Designing a nanobody against a Pol polyprotein from Elysia marginata

How does a binder cover exposed hydrophobic side chains while satisfying the acids and bases right beside them? That is the problem posed by this site on a retrovirus-related Pol polyprotein from Elysia marginata, where helices and nearby loops mix tyrosine, methionine and tryptophan with glutamate, lysine and arginine. All structures and effects on binding described here are calculated, with none measured.

The target, possibly a single domain of the protein: MSYFDPSKPTDIIVDASPCGLGAILTQKGHVICYGSRALTQVESRYSQTEREMLAVVYGVEKFYMYLYGSKFTVTTDHKPLLGIVNSSKPCSTRFERWRLRLMPYEFNLGYSPGKLS

The starting nanobody: QVQLVESGGGSVQAGGSLRLSCAASGQTSGIDAYGWFRQAPGKEREGVAALEVDASPTYYADSVKGRFTVSLDNAKNTVYLQMNSLKPEDTALYYCAASEFPLDDGGDYELKIYWGQGTQVTVSA

Folding the sequences together gives this model.
Amino acid sequence: MSYFDPSKPTDIIVDASPCGLGAILTQKGHVICYGSRALTQVESRYSQTEREMLAVVYGVEKFYMYLYGSKFTVTTDHKPLLGIVNSSKPCSTRFERWRLRLMPYEFNLGYSPGKLS
Amino acid sequence: QVQLVESGGGSVQAGGSLRLSCAASGQTSGIDAYGWFRQAPGKEREGVAALEVDASPTYYADSVKGRFTVSLDNAKNTVYLQMNSLKPEDTALYYCAASEFPLDDGGDYELKIYWGQGTQVTVSA
């Protein structure tokens, strides 16, 4: 049984691999919930950067009921994503659509090297 | 599409109990989570409790810690909120929500949220 405290800092740690997406909802290092799903056949052909952006979208949407109305941080181990998220230049229709899906949420995207090996 | 109908609200004295029900109907096979939310007069809607359909962890707001229990009867597509030791501060319109991730036209799974109409809970001192 997990208890969520909206007054505490909330972080979603996201990850992507060639076959799936993962997300962990945490508060001050304590795991509240985790989620994962397999990629569709279409999604499995996305680039690494596309899969990592999709993992951000997945994590934010998966935990909608916990994040409702709050500000939070999303942490990725894919550093190039920070530049893409902060850029105003369009890359592809897919990235622009994902940016629009994330617009209703208030969060910061951070980087943590967790999978360097 | 999914329709959610809440029931079980009413008036109760402080310290009492109520059990809310939320019946889901329509195309419910894709629902992956249910949540309970509440909105008191003059306040913003807030999350109360949630569960995932697939026997995953349940979640509760700190304000209801140890007093409320969310559960699911998957065969009936009905989620429950058992509310014990009720306080006047629990007075609110309680909403059920359900989520799914249908495949959109672009080939991505995209969040879809369904909301019920709400059921009133009033707790008198």

Numbering is sequential along each chain and follows no antibody scheme. At the outset, the binder's CDR3 runs across target Y64, E61, R97 and R101, while its framework covers target M65 and Y68. Each candidate mutates the template, meaning the best binder so far, and is compared with it.

The first candidate is L111A in CDR3, where leucine packs against target E61 and Y64 and its backbone hydrogen bonds to E61. The mutation is predicted to weaken binding greatly. No reliable pose emerges, probably because a methyl group cannot fill the space that leucine covers.

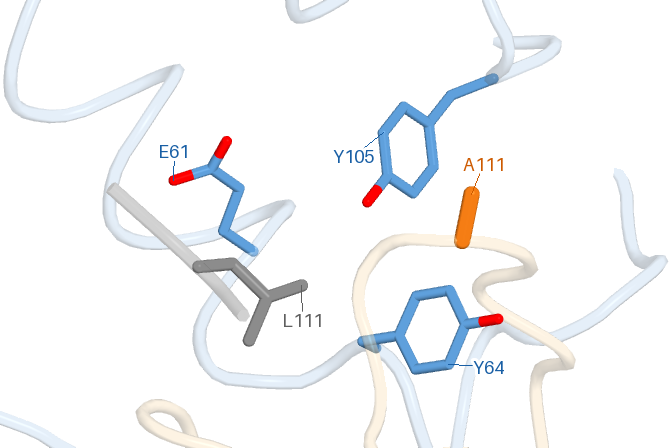
L111A overlaid on the template pose near target E61, Y64 and Y105, with the old side chain gray, the new one orange and target residues blue. Only one of the repeated predictions is pictured each time, with dashes for its possible hydrogen bonds; only those that persist from model to model count as bonds in the text.

G106Y replaces a CDR3 glycine that only grazes target R97. The modelled interface improves greatly, and this becomes the template. The tyrosine packs on R97, and binder G107 gains a backbone hydrogen bond to target T40, although binder D104 loses its salt bridge to R97. Aromatic rings pair well with arginine's flat, charged end, which may explain the gain.

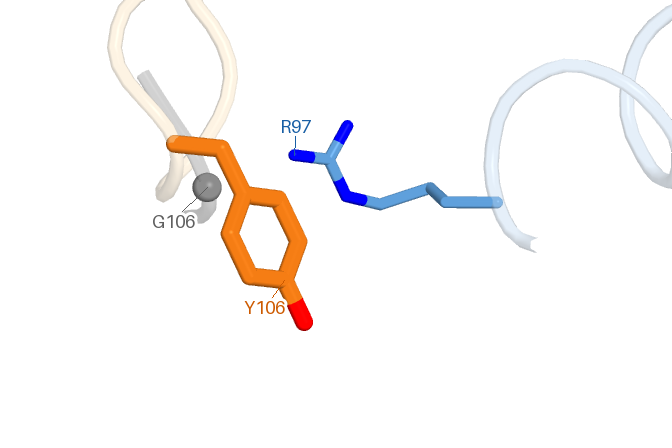
G106Y beside target R97.

G107Y alters the adjacent glycine, whose backbone now bonds to target T40. The calculation strongly disfavors it. The binder finds no dependable placement, suggesting that the loop needs glycine's small size or backbone freedom here.

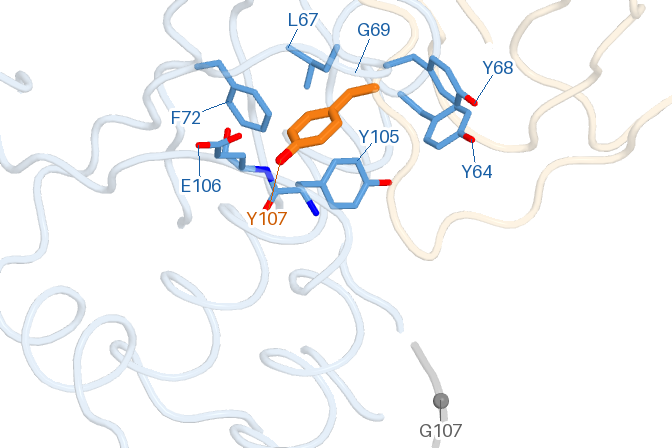
G107Y overlaid on the template pose, with target Y64, Y68 and Y105.

Y34F removes the hydroxyl from a CDR1 tyrosine in slight contact with target M65. Predicted binding is essentially unchanged, and the template keeps Y34. Phenylalanine brushes M65 just as lightly, so the hydroxyl seems to contribute little.

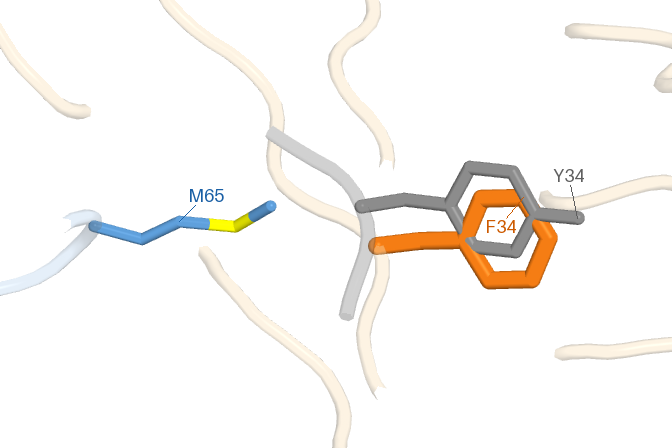
Y34F beside target M65.

Y106W enlarges the ring that rests on target R97. Binding is predicted to weaken sharply. There is no trustworthy pose to inspect, but the broader indole may not fit, or the tyrosine hydroxyl may matter. Being aromatic is apparently not enough.

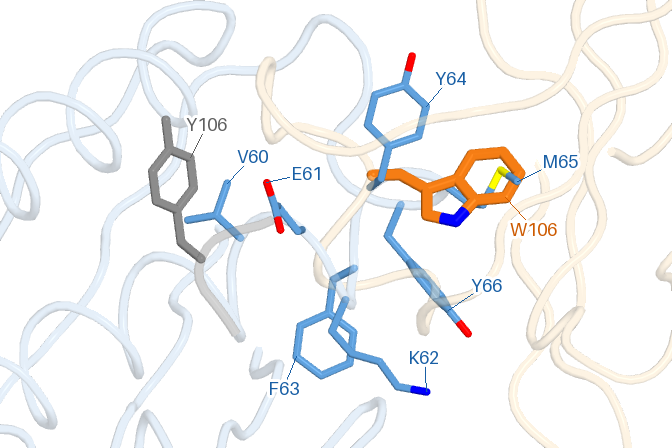
Y106W overlaid on the template pose, with target E61, Y64 and M65.

At the base of CDR3, A98P replaces an alanine that scarcely reaches target M65. The modelled interface deteriorates badly. No convincing pose remains. Proline lacks a backbone NH and restricts the chain, so it may distort the strand leading into the loop.

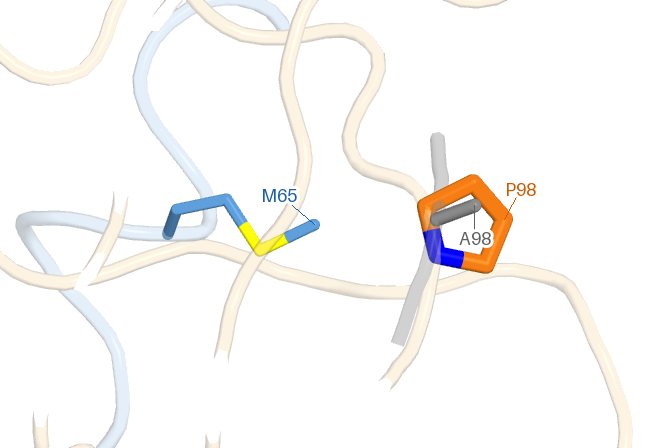
A98P overlaid on the template pose near target M65.

The next candidate pairs A33F in CDR1 with Y109Q in CDR3. The alanine grazes target M65, while the tyrosine packs on target R37 and T40 and its backbone bonds to target R101. The pair is heavily disfavored by the calculation. The pose becomes uncertain, and either crowding at 33 or loss of the ring at 109 could be responsible.

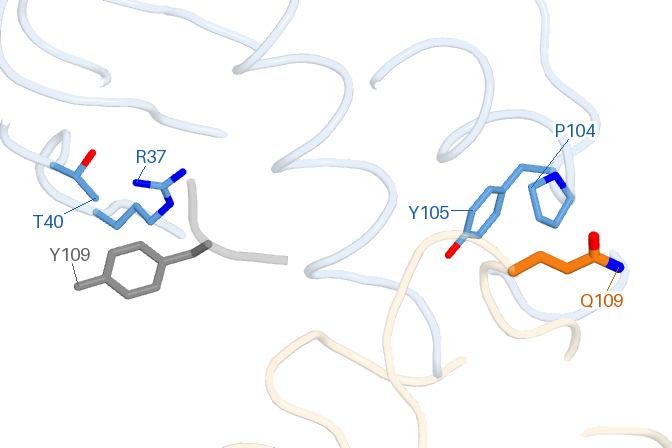
Y109Q overlaid on the template pose near target R37 and T40.

S99V and I113L change both ends of CDR3, where serine lightly touches target M65 and isoleucine packs on target Y64. Together they are predicted to weaken binding considerably. The model settles on no clear pose. Valine adds branching and leucine moves it, so either could upset the loop's base.

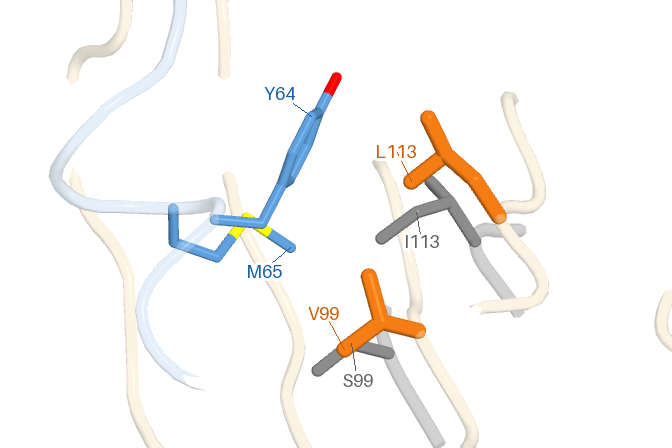
I113L and S99V with target Y64 and M65.

S99G with I113L revisits the same contacts to target M65 and Y64. The modelled interface again deteriorates greatly. This time a pose survives, with glycine grazing M65 and leucine packing on Y64, so the contacts do not explain the loss. Glycine appears less disruptive to the pose than valine, but the cost of the shared leucine remains unknown.

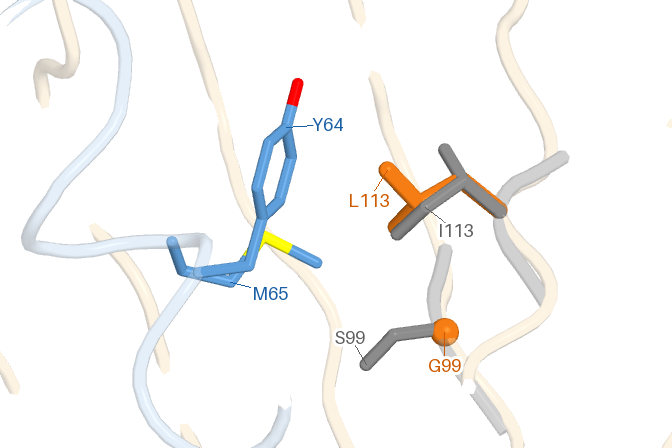
I113L and S99G with target Y64 and M65.

F101Y and L111N add polarity to CDR3 residues flanking target E61. The phenylalanine also packs on target K62, and the leucine on target Y64. The calculation disfavors the combination by a wide margin. It yields no reliable pose. Losing leucine's hydrophobic bulk would fit the L111A result, though the added hydroxyl may also contribute.

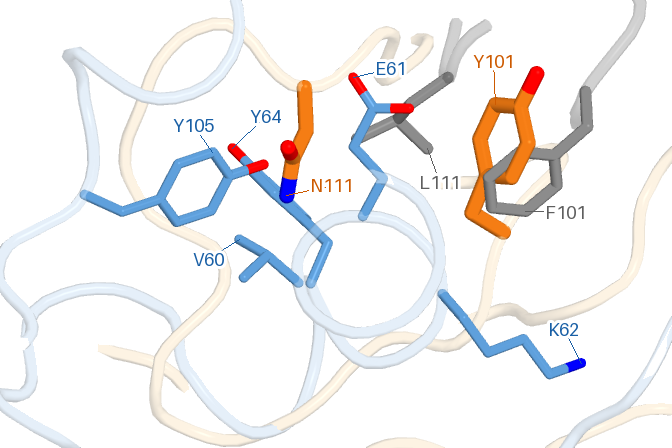
L111N and F101Y overlaid on the template pose near target E61, K62 and Y64.

Y109H and I113V shrink the side chains lying on target R37 and T40 and on target Y64, respectively. Predicted binding weakens severely. The binder's placement is unresolved. Histidine may cover its patch less well than tyrosine, but the two mutations cannot be separated here.

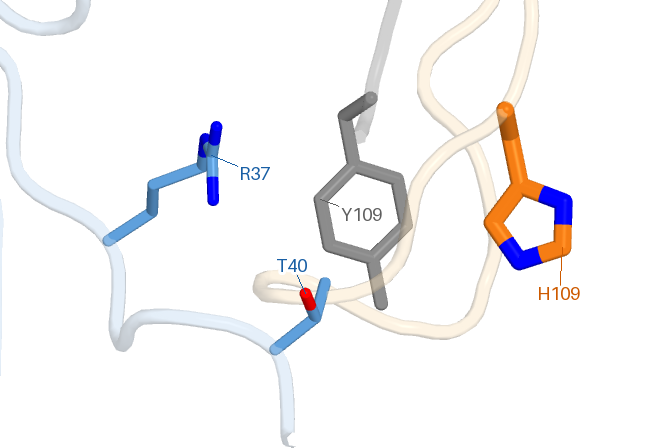
Y109H overlaid on the template pose near target R37 and T40.

L111A returns, now on the template carrying Y106, again trimming the leucine against target E61 and Y64. It is strongly disfavored by the calculation. As before, no credible pose forms, so the added tyrosine apparently cannot compensate.

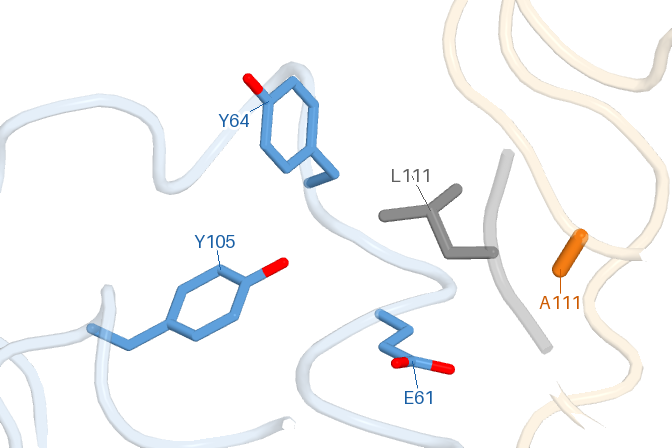
L111A overlaid on the template pose near target E61, Y64 and Y105.

E52D shortens a CDR2 acid that forms a salt bridge with target K62, and E110Y replaces a CDR3 acid packed on target R101. The modelled interface deteriorates substantially. Aspartate keeps the bridge, but the tyrosine only skims target E61 and R101, and binder K65 loses contact with target Y3. Poorer packing at 110 is a plausible cause, though it is not isolated.

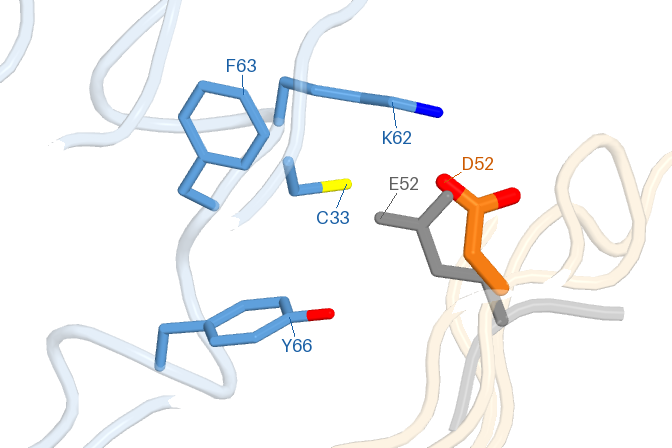
E52D with target K62, C33 and Y66.

S99T and G107D modify the serine grazing target M65 and the glycine bonded to target T40. A large weakening of binding is predicted. No pose is well supported. As with G107Y, a side chain at 107 may disturb the turn, although threonine could share the blame.

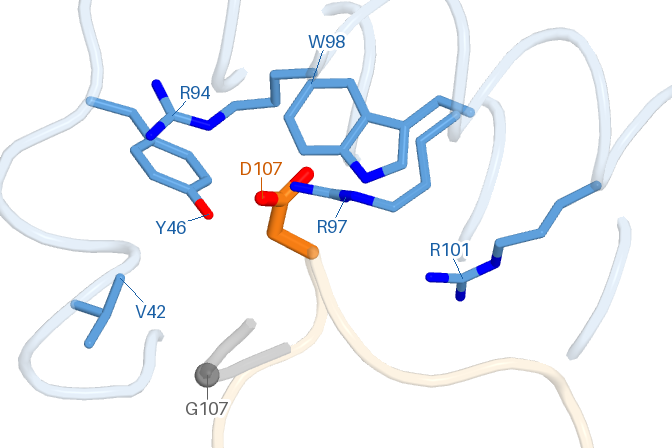
G107D overlaid on the template pose near target R94, R97 and R101.

E110W on its own replaces the glutamate lying against target R101. The calculation strongly disfavors the mutation. The complex has no dependable pose, perhaps because a rigid, neutral ring suits this spot less than a flexible acid that complements arginine.

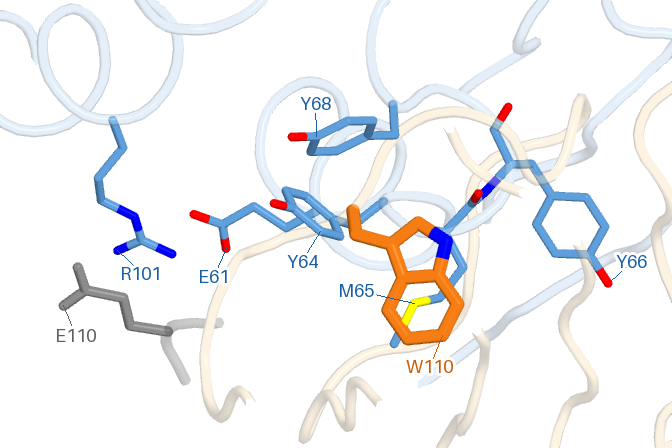
E110W overlaid on the template pose near target E61 and R101.

L111Y offers a larger side chain in place of the leucine on target E61 and Y64. The modelled interface deteriorates drastically. Again the pose is uncertain. With smaller, polar and aromatic replacements all faring poorly, this position seems to need leucine's shape as well as its hydrophobicity.

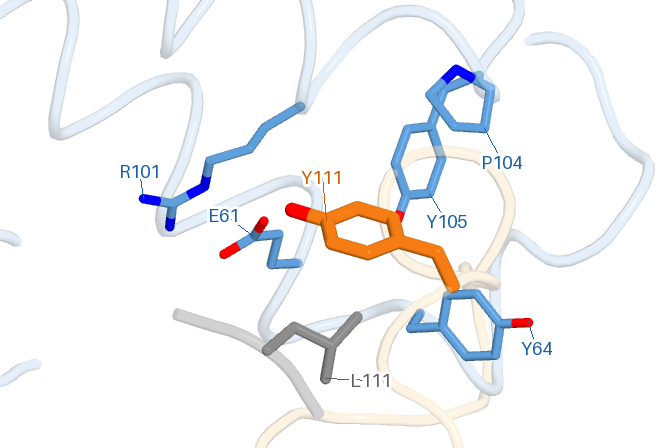
L111Y overlaid on the template pose near target E61, Y64 and R101.

E110P puts proline where glutamate packs on target R101. It is predicted to weaken binding greatly. The pose shifts and proline makes no consistent contact. Binder D104 loses its salt bridge to R101, and binder G107 and D108 lose their hydrogen bonds to target T40 and Y46. Beyond removing a charge, proline probably reshapes the loop.

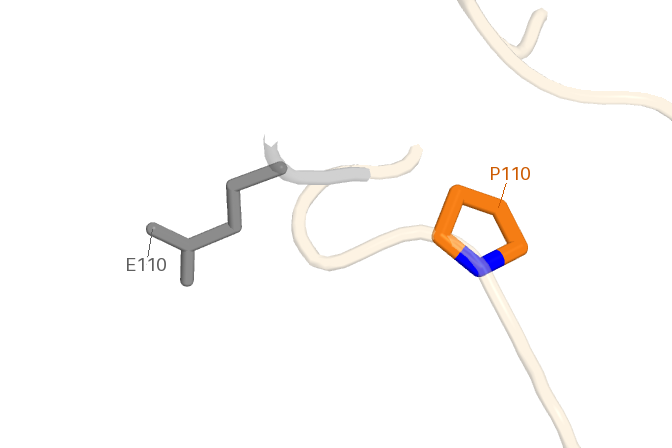
E110P, with the earlier binder overlaid on the new pose and no target residue close enough to draw.

D108E is combined with I113V. The aspartate packs on target Y46 and the like-charged E43, hydrogen bonds to target Y46 and W98, and forms a salt bridge with target R97. The isoleucine rests on target Y64. The pair is predicted to strengthen binding and becomes the template. Glutamate keeps the hydrogen bonds, bridges both R97 and R101, and adds packing on W98, while valine stays on Y64. Elsewhere, binder A97 and W115 gain packing on target M65 and Y64, respectively. In exchange, binder E52 loses its bridge to target K62, binder Y60 leaves target Y3, and binder E110 approaches the like-charged target E61. Glutamate's longer reach may explain the gain, but neither mutation is tested alone.

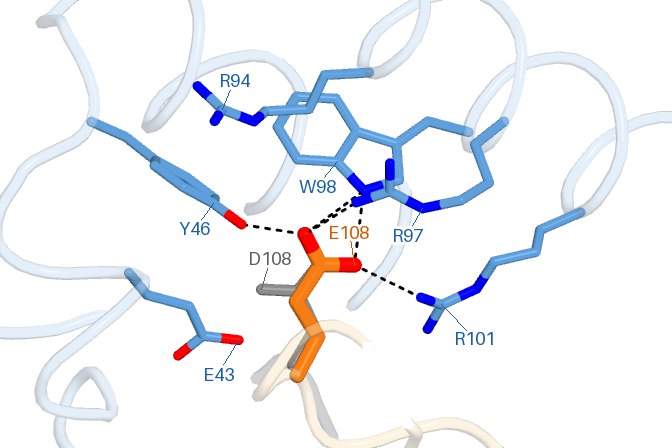
D108E among target Y46, W98, R97 and R101.

The best design overall carries G106Y, D108E and I113V. Its interface is confidently modelled, and it is predicted to bind much more strongly than the starting nanobody.

Its sequence: QVQLVESGGGSVQAGGSLRLSCAASGQTSGIDAYGWFRQAPGKEREGVAALEVDASPTYYADSVKGRFTVSLDNAKNTVYLQMNSLKPEDTALYYCAASEFPLDDYGEYELKVYWGQGTQVTVSA

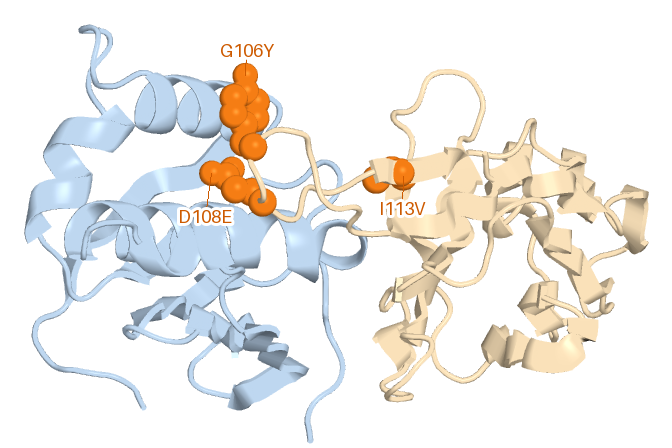
The final complex, with the target pale blue, the binder pale orange and side chains that differ from the start as orange spheres.

For this target, the predictions favor an interface carried largely by CDR3. They favor tyrosine at binder 106 against target R97, glycine at 107 beside target T40, and leucine at 111 over target E61 and Y64. Acids at 108 and 110 complement the target's arginines, with glutamate at 108 favored in company with a compact valine at 113. Binder Y109 and F101 are worth retaining, although both are changed only in pairs. Binder F37, R45 and W115 cover the target's hydrophobic patch around M65 and Y68, and binder D32 pairs with target K62, but these positions are untested.

The calculations argue against proline at binder 98 or 110, tryptophan at 106 or 110, a side chain at 107, and shrinking or enlarging L111. Changes at 99 are also disfavored, though only ever in combination.